# Side-chain swaps in a nanobody against UPF0102 protein UB51_13115

The target is UPF0102 protein UB51_13115 from Paenibacillus.

Target sequence: MNGQMHNNTRKQKGAAAEEAAALHLIAEGYHILDRNWRCRSGELDIVACKDDVIVIVEVRSRTGNTTQFGTPAESVNARKMSQVRKTAEVYLYYKQIETQTIRFDVMAVNLNKELTVLKMEHILDAF

Starting nanobody, numbered sequentially along the chain: EVQLVESGGGVVQPGGSLRLSCVASRIDFSKIIMAWYRQTPGNQRDWLATISETGSTLYADSVKGRFTVSRDNAKNTVYLQMNSLRPEDTALYYCRDGYGGYWGQGTLVTVSS

In silico complex, binder last:
């Protein structure tokens, strides 16, 4: 019982943050190639493109009064960074994308309890 | 290939209103994010508003409170309702498919007395 309620709340928060991130990326001039792309190596939250650069965007969300973001790279640990890089390699192979610059970004999203976006920060080249 | 056609532009006096339409074809419109931009001569395109497949919206500060983006998935159409128009809103207006990166041809809005 508690695990399902906890998972639904976490799932709702993650979905709201990812949707907000996608809107923000489009506002910044990106277009979206994929969302929630999966393979055995892991999952890519958002794959976007701008100016011939493929950008893998990891979406991180926080709830409450955390309007000052710390170091966003510190909130994505080394194991996660490695997993995302490996998954991106699989993505490029599967999509037959060659000779393209790739970049790894973080979109840090601060939500209130109603899942309204309080603040968003797009951190380029985060890892 | 995706096709985007903007319409509804025209000449309007300051303080007036216009409603722009963008009809999308050859795409599963219900699953894509759509956005509006505008461009004045000699400048890059400025983002104005975005609407998600679920109807969530985001606006540029310059138009927030004056412009409203909406969509009708049954008609494969996104709209931009522009109220309280000012001379500085004079521009060529474009819609864009956020997933394929496609642009329409644009529709001209002129705000002048």
């Amino acid at each position: 019982m508690n695990g399902q309620m906890h998972n639904n709340t976490r799932k709702q928060k993650g979905a709201a943050a990812e949707e907000a991130a996608a809107l923000h990326l489009i506002a910044e001039g990106y277009h979206i190639l994929d969302r929630n792309w999966r393979c055995r190596s892991g999952e890519l939250d958002i794959v976007a493109c701008k100016d011939d650069v493929i950008v893998i965007v990891e979406v991180r969300s926080r709830t409450g009064n955390t309007t000052q973001f710390g170091t966003p790279a510190e909130s994505v640990n080394a194991r996660k960074m490695s997993q995302v890089r490996k998954t991106a390699e699989v993505y490029l192979y599967y999509k037959q994308i060659e000779t393209q610059t790739i970049r790894f970004d973080v979109m840090a999203v601060n939500l209130n309890k109603e899942l309204t976006v309080l603040k968003m920060e797009h951190i380029l080249d985060a890892f | 290939e995706v096709q985007l056609v903007e319409s509804g532009g025209g000449v309007v006096q300051p303080g007036g209103s216009l409603r722009l339409s963008c009809v999308a074809s050859r795409i599963d419109f219900s699953k894509i994010i759509m956005a509006w931009y505008r461009q004045t001569p000699g400048n890059q395109r400025d983002w104005l508003a975005t609407i998600s497949e679920t109807g969530s919206t985001l606006y540029a500060d310059s138009v927030k409170g004056r412009f409203t983006v909406s969509r009708d998935n049954a008609k494969n159409t996104v709209y931009l309702q522009m109220n309280s128009l000012r001379p500085e809103d004079t521009a060529l207006y474009y819609c864009r498919d956020g997933y394929g990166g496609y642009w329409g041809q644009g529709t001209l809005v002129t705000v002048s007395s």

All structures and outcomes here come from a prediction model, and real binding may differ.

1. In the starting nanobody, Leu58 of CDR2 rests against Leu23 and His24 on a target helix. What does L58R do? The variant scores far below the start, which remains the incumbent, or best design so far. The model cannot place it reliably, probably because a long, charged side chain makes a poor partner for the target's nonpolar Leu23.

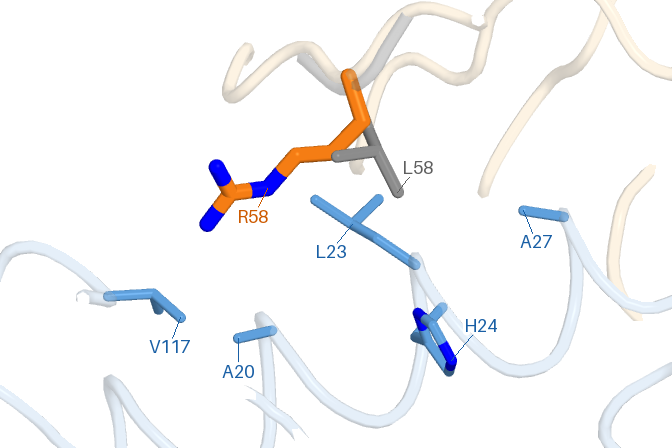
L58R overlaid on the earlier pose near target Leu23, His24 and Ala27, with the old side chain gray, the new one orange and target residues blue. Each close-up shows one of several predicted models, with close polar atoms joined by dashes; the text follows the consensus of the predictions, so the two can differ.

2. Ile33 in CDR1 covers target Ala22, Leu23 and Ile26, while Thr50 in CDR2 meets Leu23. How does I33N/T50V fare? It is predicted to be strongly deleterious, with no dependable binding geometry. Polar asparagine on a hydrophobic patch is a plausible cause, though the two swaps cannot be separated.

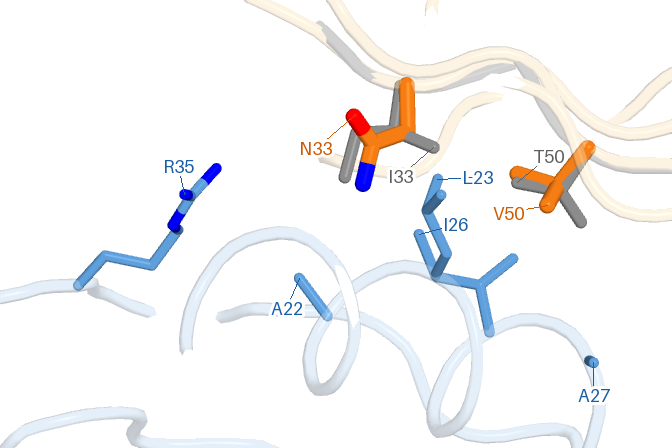
I33N/T50V overlaid on the earlier pose, beside target Ala22, Leu23 and Ile26.

3. The nanobody's Thr54 hydrogen-bonds to target Glu19, and its CDR3 Gly98 makes a backbone-to-backbone hydrogen bond with target Ile32. What follows from T54S/G98R? The variant is far less likely to bind, by the model, and its placement is uncertain. Serine keeps a hydroxyl, so suspicion falls on arginine crowding the close backbone approach, but neither swap is tested alone.

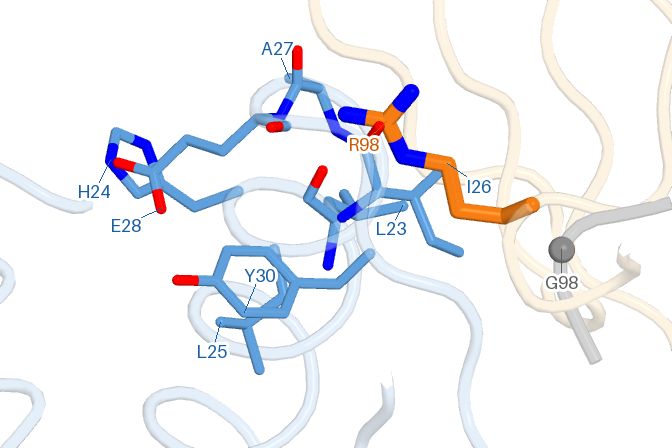
G98R overlaid on the earlier pose, near target Ile26, Ala27 and Tyr30.

4. Can I33V, which removes one carbon, stand in for isoleucine against target Ala22, Leu23 and Ile26? The modelled interaction gets much weaker. No trustworthy pose emerges, suggesting that hydrophobicity is not enough and the side chain also needs reach.

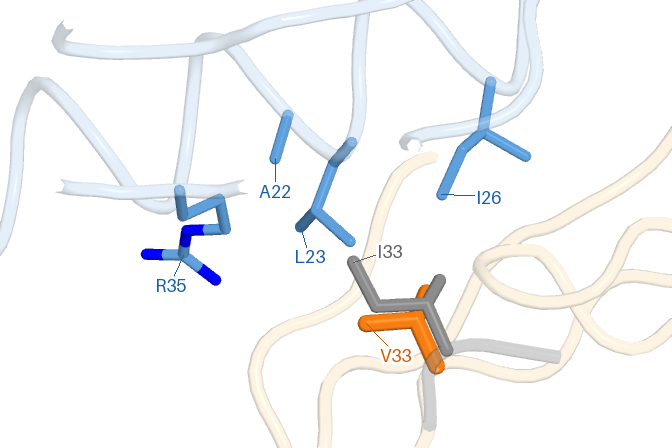
I33V with target Ala22, Leu23 and Ile26.

5. Glu53 in CDR2 forms a salt bridge with target Arg35, and Gly98 bonds to the backbone of target Ile32. What is expected of E53L/G98P? The pair is computed to be highly unfavorable, leaving the complex poorly defined. Leucine has no charge and proline has no backbone NH to donate, so either could be responsible.

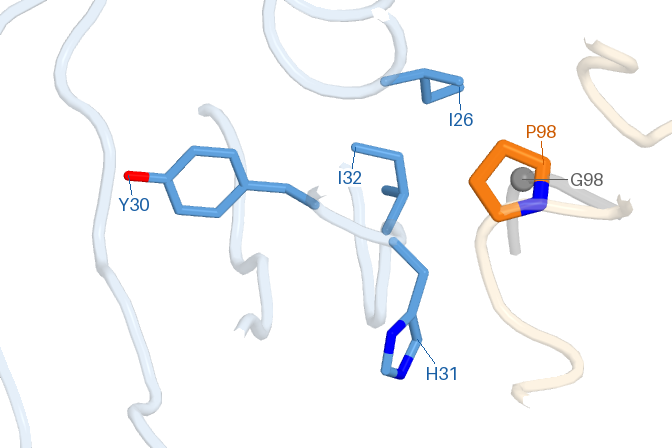
G98P overlaid on the earlier pose, near target Tyr30, His31 and Ile32.

6. The nanobody's own Ile32, in CDR1, makes no lasting contact with the target. Does I32S matter? It scores above the incumbent and replaces it. Serine makes no lasting contact either, so the interface does not explain the gain; an effect on loop shape is one possibility.

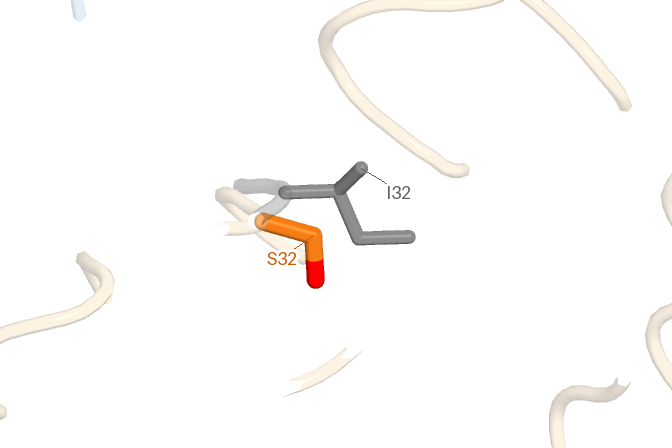
I32S, with no target residue close enough to draw.

7. Thr54 hydrogen-bonds to target Glu19, and Gly101 in CDR3 grazes target His31. Where does T54I/G101A rank? It scores far below the incumbent, and the model finds no convincing fit. Isoleucine cannot offer the glutamate a hydroxyl, although the added methyl at 101 may also contribute.

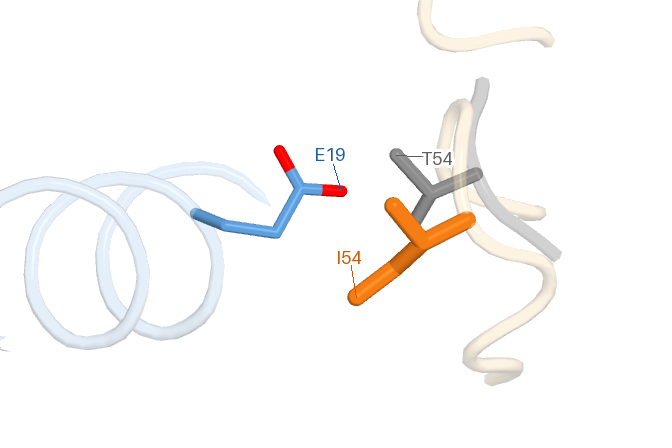
T54I beside target Glu19.

8. In the incumbent, Leu58 leans on target Leu23. What happens with L58A? Binding becomes much less likely, by the model, which settles on no clear arrangement. Alanine is presumably too short to preserve the contact between the leucines.

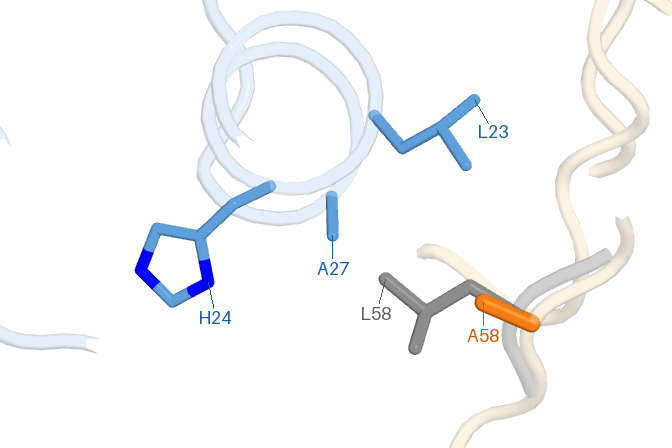
L58A overlaid on the earlier pose, near target Leu23, His24 and Ala27.

9. What about L58Y, which offers target Leu23 an aromatic ring in place of Leu58's branched chain? This swap is predicted to be strongly deleterious and yields no reliable pose. With arginine, alanine and tyrosine all faring badly, the site seems to need leucine's size and shape as well as its nonpolar character.

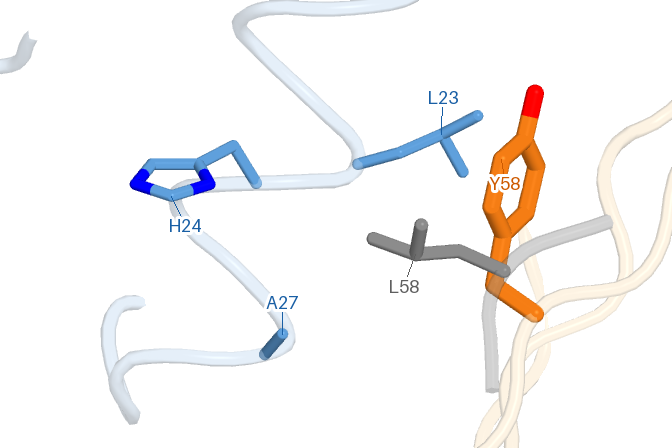
L58Y near target Leu23, His24 and Ala27.

10. The nanobody's Gly101 only brushes target His31. How does G101Q change things? The modelled interaction gets weaker. Gln101 does settle against His31, but nearby Tyr99 loses its hydrogen bond and packing with target Arg35. The new contact may shift CDR3 at the expense of more useful ones.

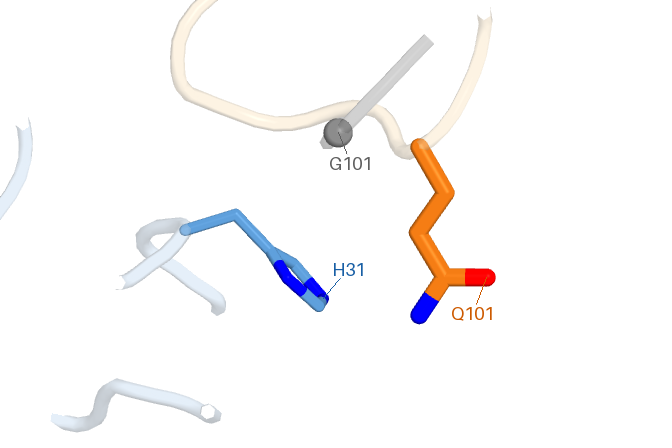
G101Q beside target His31.

11. Tyr99 in CDR3 lies against target Ile32 and Arg35 and hydrogen-bonds to the latter. What is the effect of Y99W? It is computed to be very unfavorable, with the nanobody's position left in doubt. The larger ring system may not fit beside this target strand.

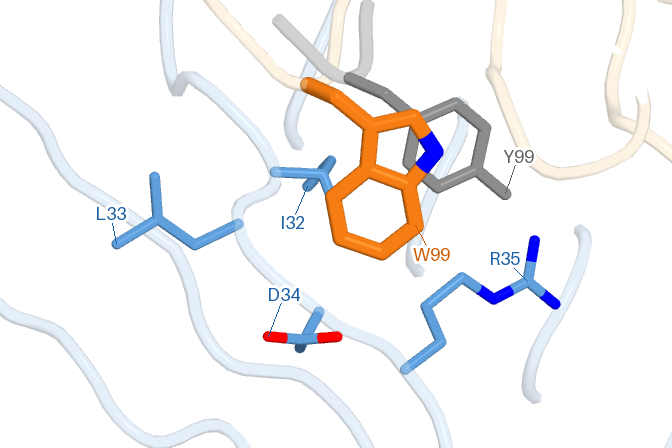
Y99W near target Ile32, Leu33 and Arg35.

12. In CDR2, Thr50 contacts target Leu23 and Ile26, and Ser56 hydrogen-bonds to target Glu19. How does T50I/S56L compare? It is predicted to be beneficial and becomes the incumbent. Ile50 extends to target Ala27, while Leu56 spreads over Glu19, Ala20 and Leu23. Nanobody Thr54 gains packing against Glu19, and framework Trp47 bonds to the Ala27 backbone as Tyr37 loses its bond to the Ile26 backbone. Broader nonpolar coverage of the helix probably helps, though neither swap can be credited alone.

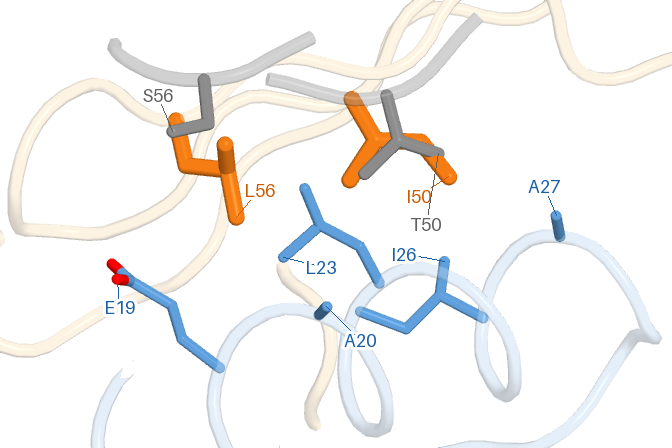
T50I/S56L with target Glu19, Ala20, Leu23, Ile26 and Ala27.

13. The nanobody's Ala35 has no persistent target contact, and its Tyr99 now rests on target Ile32 and Leu33. What does A35L/Y99K bring? The variant scores far below the incumbent. The pose shifts: Leu35 meets target Ala27, Lys99 has no stable partner, and the nanobody's Ile33 and Ile50 both leave target Ile26. New contacts, including Leu58 with target Val117, apparently do not compensate. The bulk of Leu35 may push the helix out of place.

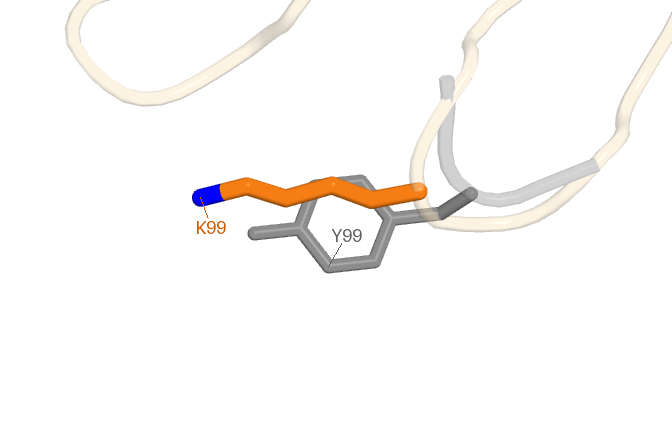
Y99K, with the old binder overlaid on the new pose and no target residue close enough to draw.

14. The nanobody's Ile50 touches target Leu23, Ile26 and Ala27, while Tyr99 lies on target Ile32 and Leu33. What is the result of I50A/Y99K? The modelled interaction gets stronger, and this variant takes over as incumbent. Both new side chains only skim the target, and Trp47 loses its backbone bond to Ala27, but nanobody Ile33 gains contact with target Ala22. Less bulk may let the helix seat better, though the contacts explain little. Lysine is tolerated here, which points toward Leu35 as the problem in variant 13.

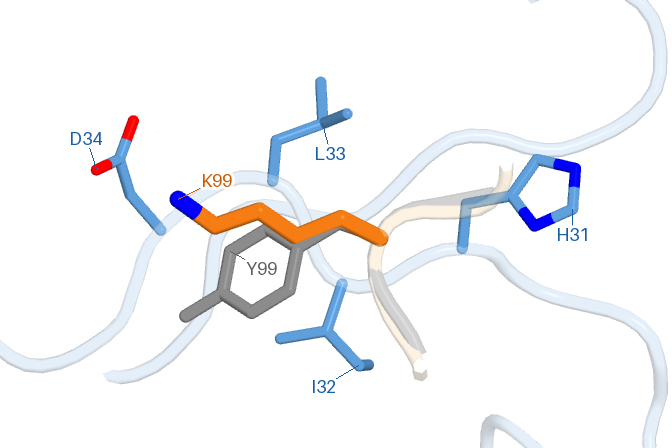
Y99K near target His31, Ile32 and Leu33.

15. The nanobody's Ile33 covers target Ala22, Leu23 and Ile26, and its Leu56 covers Glu19, Ala20 and Leu23. Does I33F/L56R alter the prediction? The pair is predicted to be neutral, so the incumbent stays. Both positions keep their partners. Phe33 also reaches target Glu19 and Arg35, while Arg56 adds a salt bridge to Glu19 and a hydrogen bond to the target's Leu115 backbone. The cost of immobilizing and desolvating arginine may offset these additions, or the swaps may cancel.

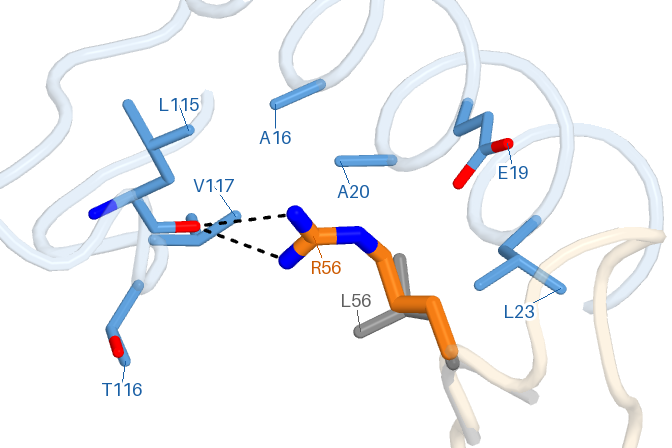
L56R with target Glu19, Ala20, Leu23 and Leu115.

16. Nanobody Glu53 pairs with target Arg35 but sits near the like-charged Glu19, and Arg96 in CDR3 lightly contacts target His31. How does E53K/R96T turn out? The variant is much less likely to bind, by the model. Lys53 lies against Glu19 without a salt bridge, Thr96 has no regular contact, and Thr54 loses its packing on Glu19. Losing the Arg35 pairing probably outweighs any relief of repulsion, although R96T may share the blame.

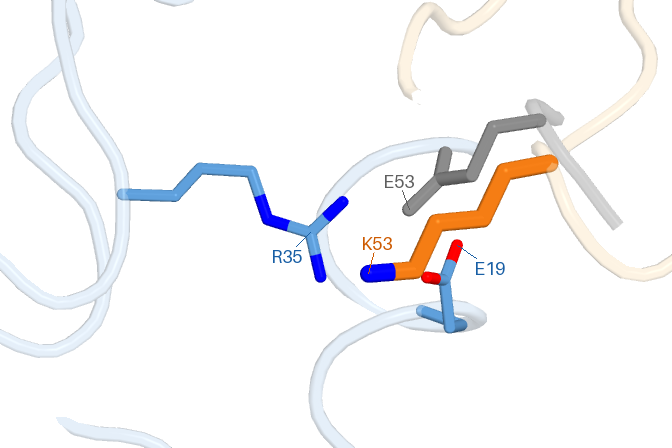
E53K with target Glu19 and Arg35.

17. Nanobody Ile33 spans target Ala22, Leu23 and Ile26, while Lys99 skims target His31, Ile32 and Leu33. What comes of I33V/K99Q? It is computed to be strongly unfavorable. Gln99 lies against Ile32 and Leu33, but Val33 retains only Ile26. Together with variant 4, this suggests that valine is too short for the patch.

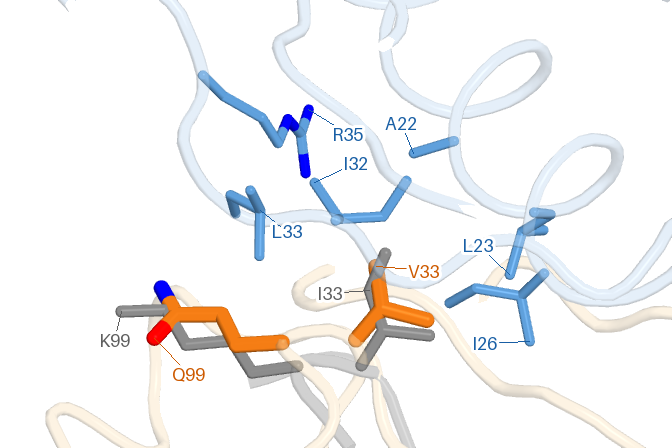
I33V/K99Q with target Ala22, Leu23, Ile26, Ile32 and Leu33.

The best design overall is variant 14, carrying I32S/T50A/S56L/Y99K relative to the start. It scores far above the starting nanobody, and its interface is predicted with confidence.

Final sequence: EVQLVESGGGVVQPGGSLRLSCVASRIDFSKSIMAWYRQTPGNQRDWLAAISETGLTLYADSVKGRFTVSRDNAKNTVYLQMNSLRPEDTALYYCRDGKGGYWGQGTLVTVSS

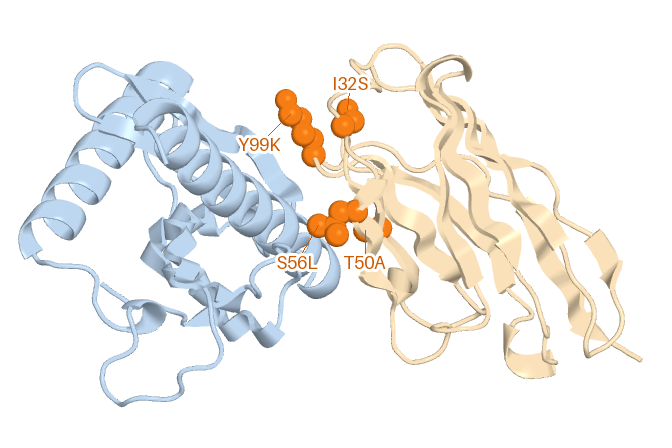
The final complex, with the target pale blue, the nanobody pale orange and side chains that differ from the start as orange spheres.

Against this target, the predictions favor a close nonpolar fit to the helix from Glu19 to Ala27, centered on Leu23. Nanobody Ile33, Leu56 and Leu58 supply most of it, with Trp47 against target Ala27. Position 33 appears to need a hydrophobic side chain at least as large as isoleucine, and position 58 prefers leucine to every alternative tried. Position 56 accommodates leucine or, alongside Phe33, arginine.

Around that patch, the favored design offers hydroxyls at 52 and 54 to target Glu19, an acid at 53 to target Arg35, and glycine at 98 for the backbone bond to target Ile32. Serine is preferred over isoleucine at nanobody position 32, and alanine at 50 works together with lysine at 99. The predictions argue against shortening 33, replacing Leu58, or placing tryptophan at 99 or glutamine at 101. Less certainly, since those swaps came in pairs, they also discourage adding bulk at 35 or replacing Glu53, Thr54 or Gly98.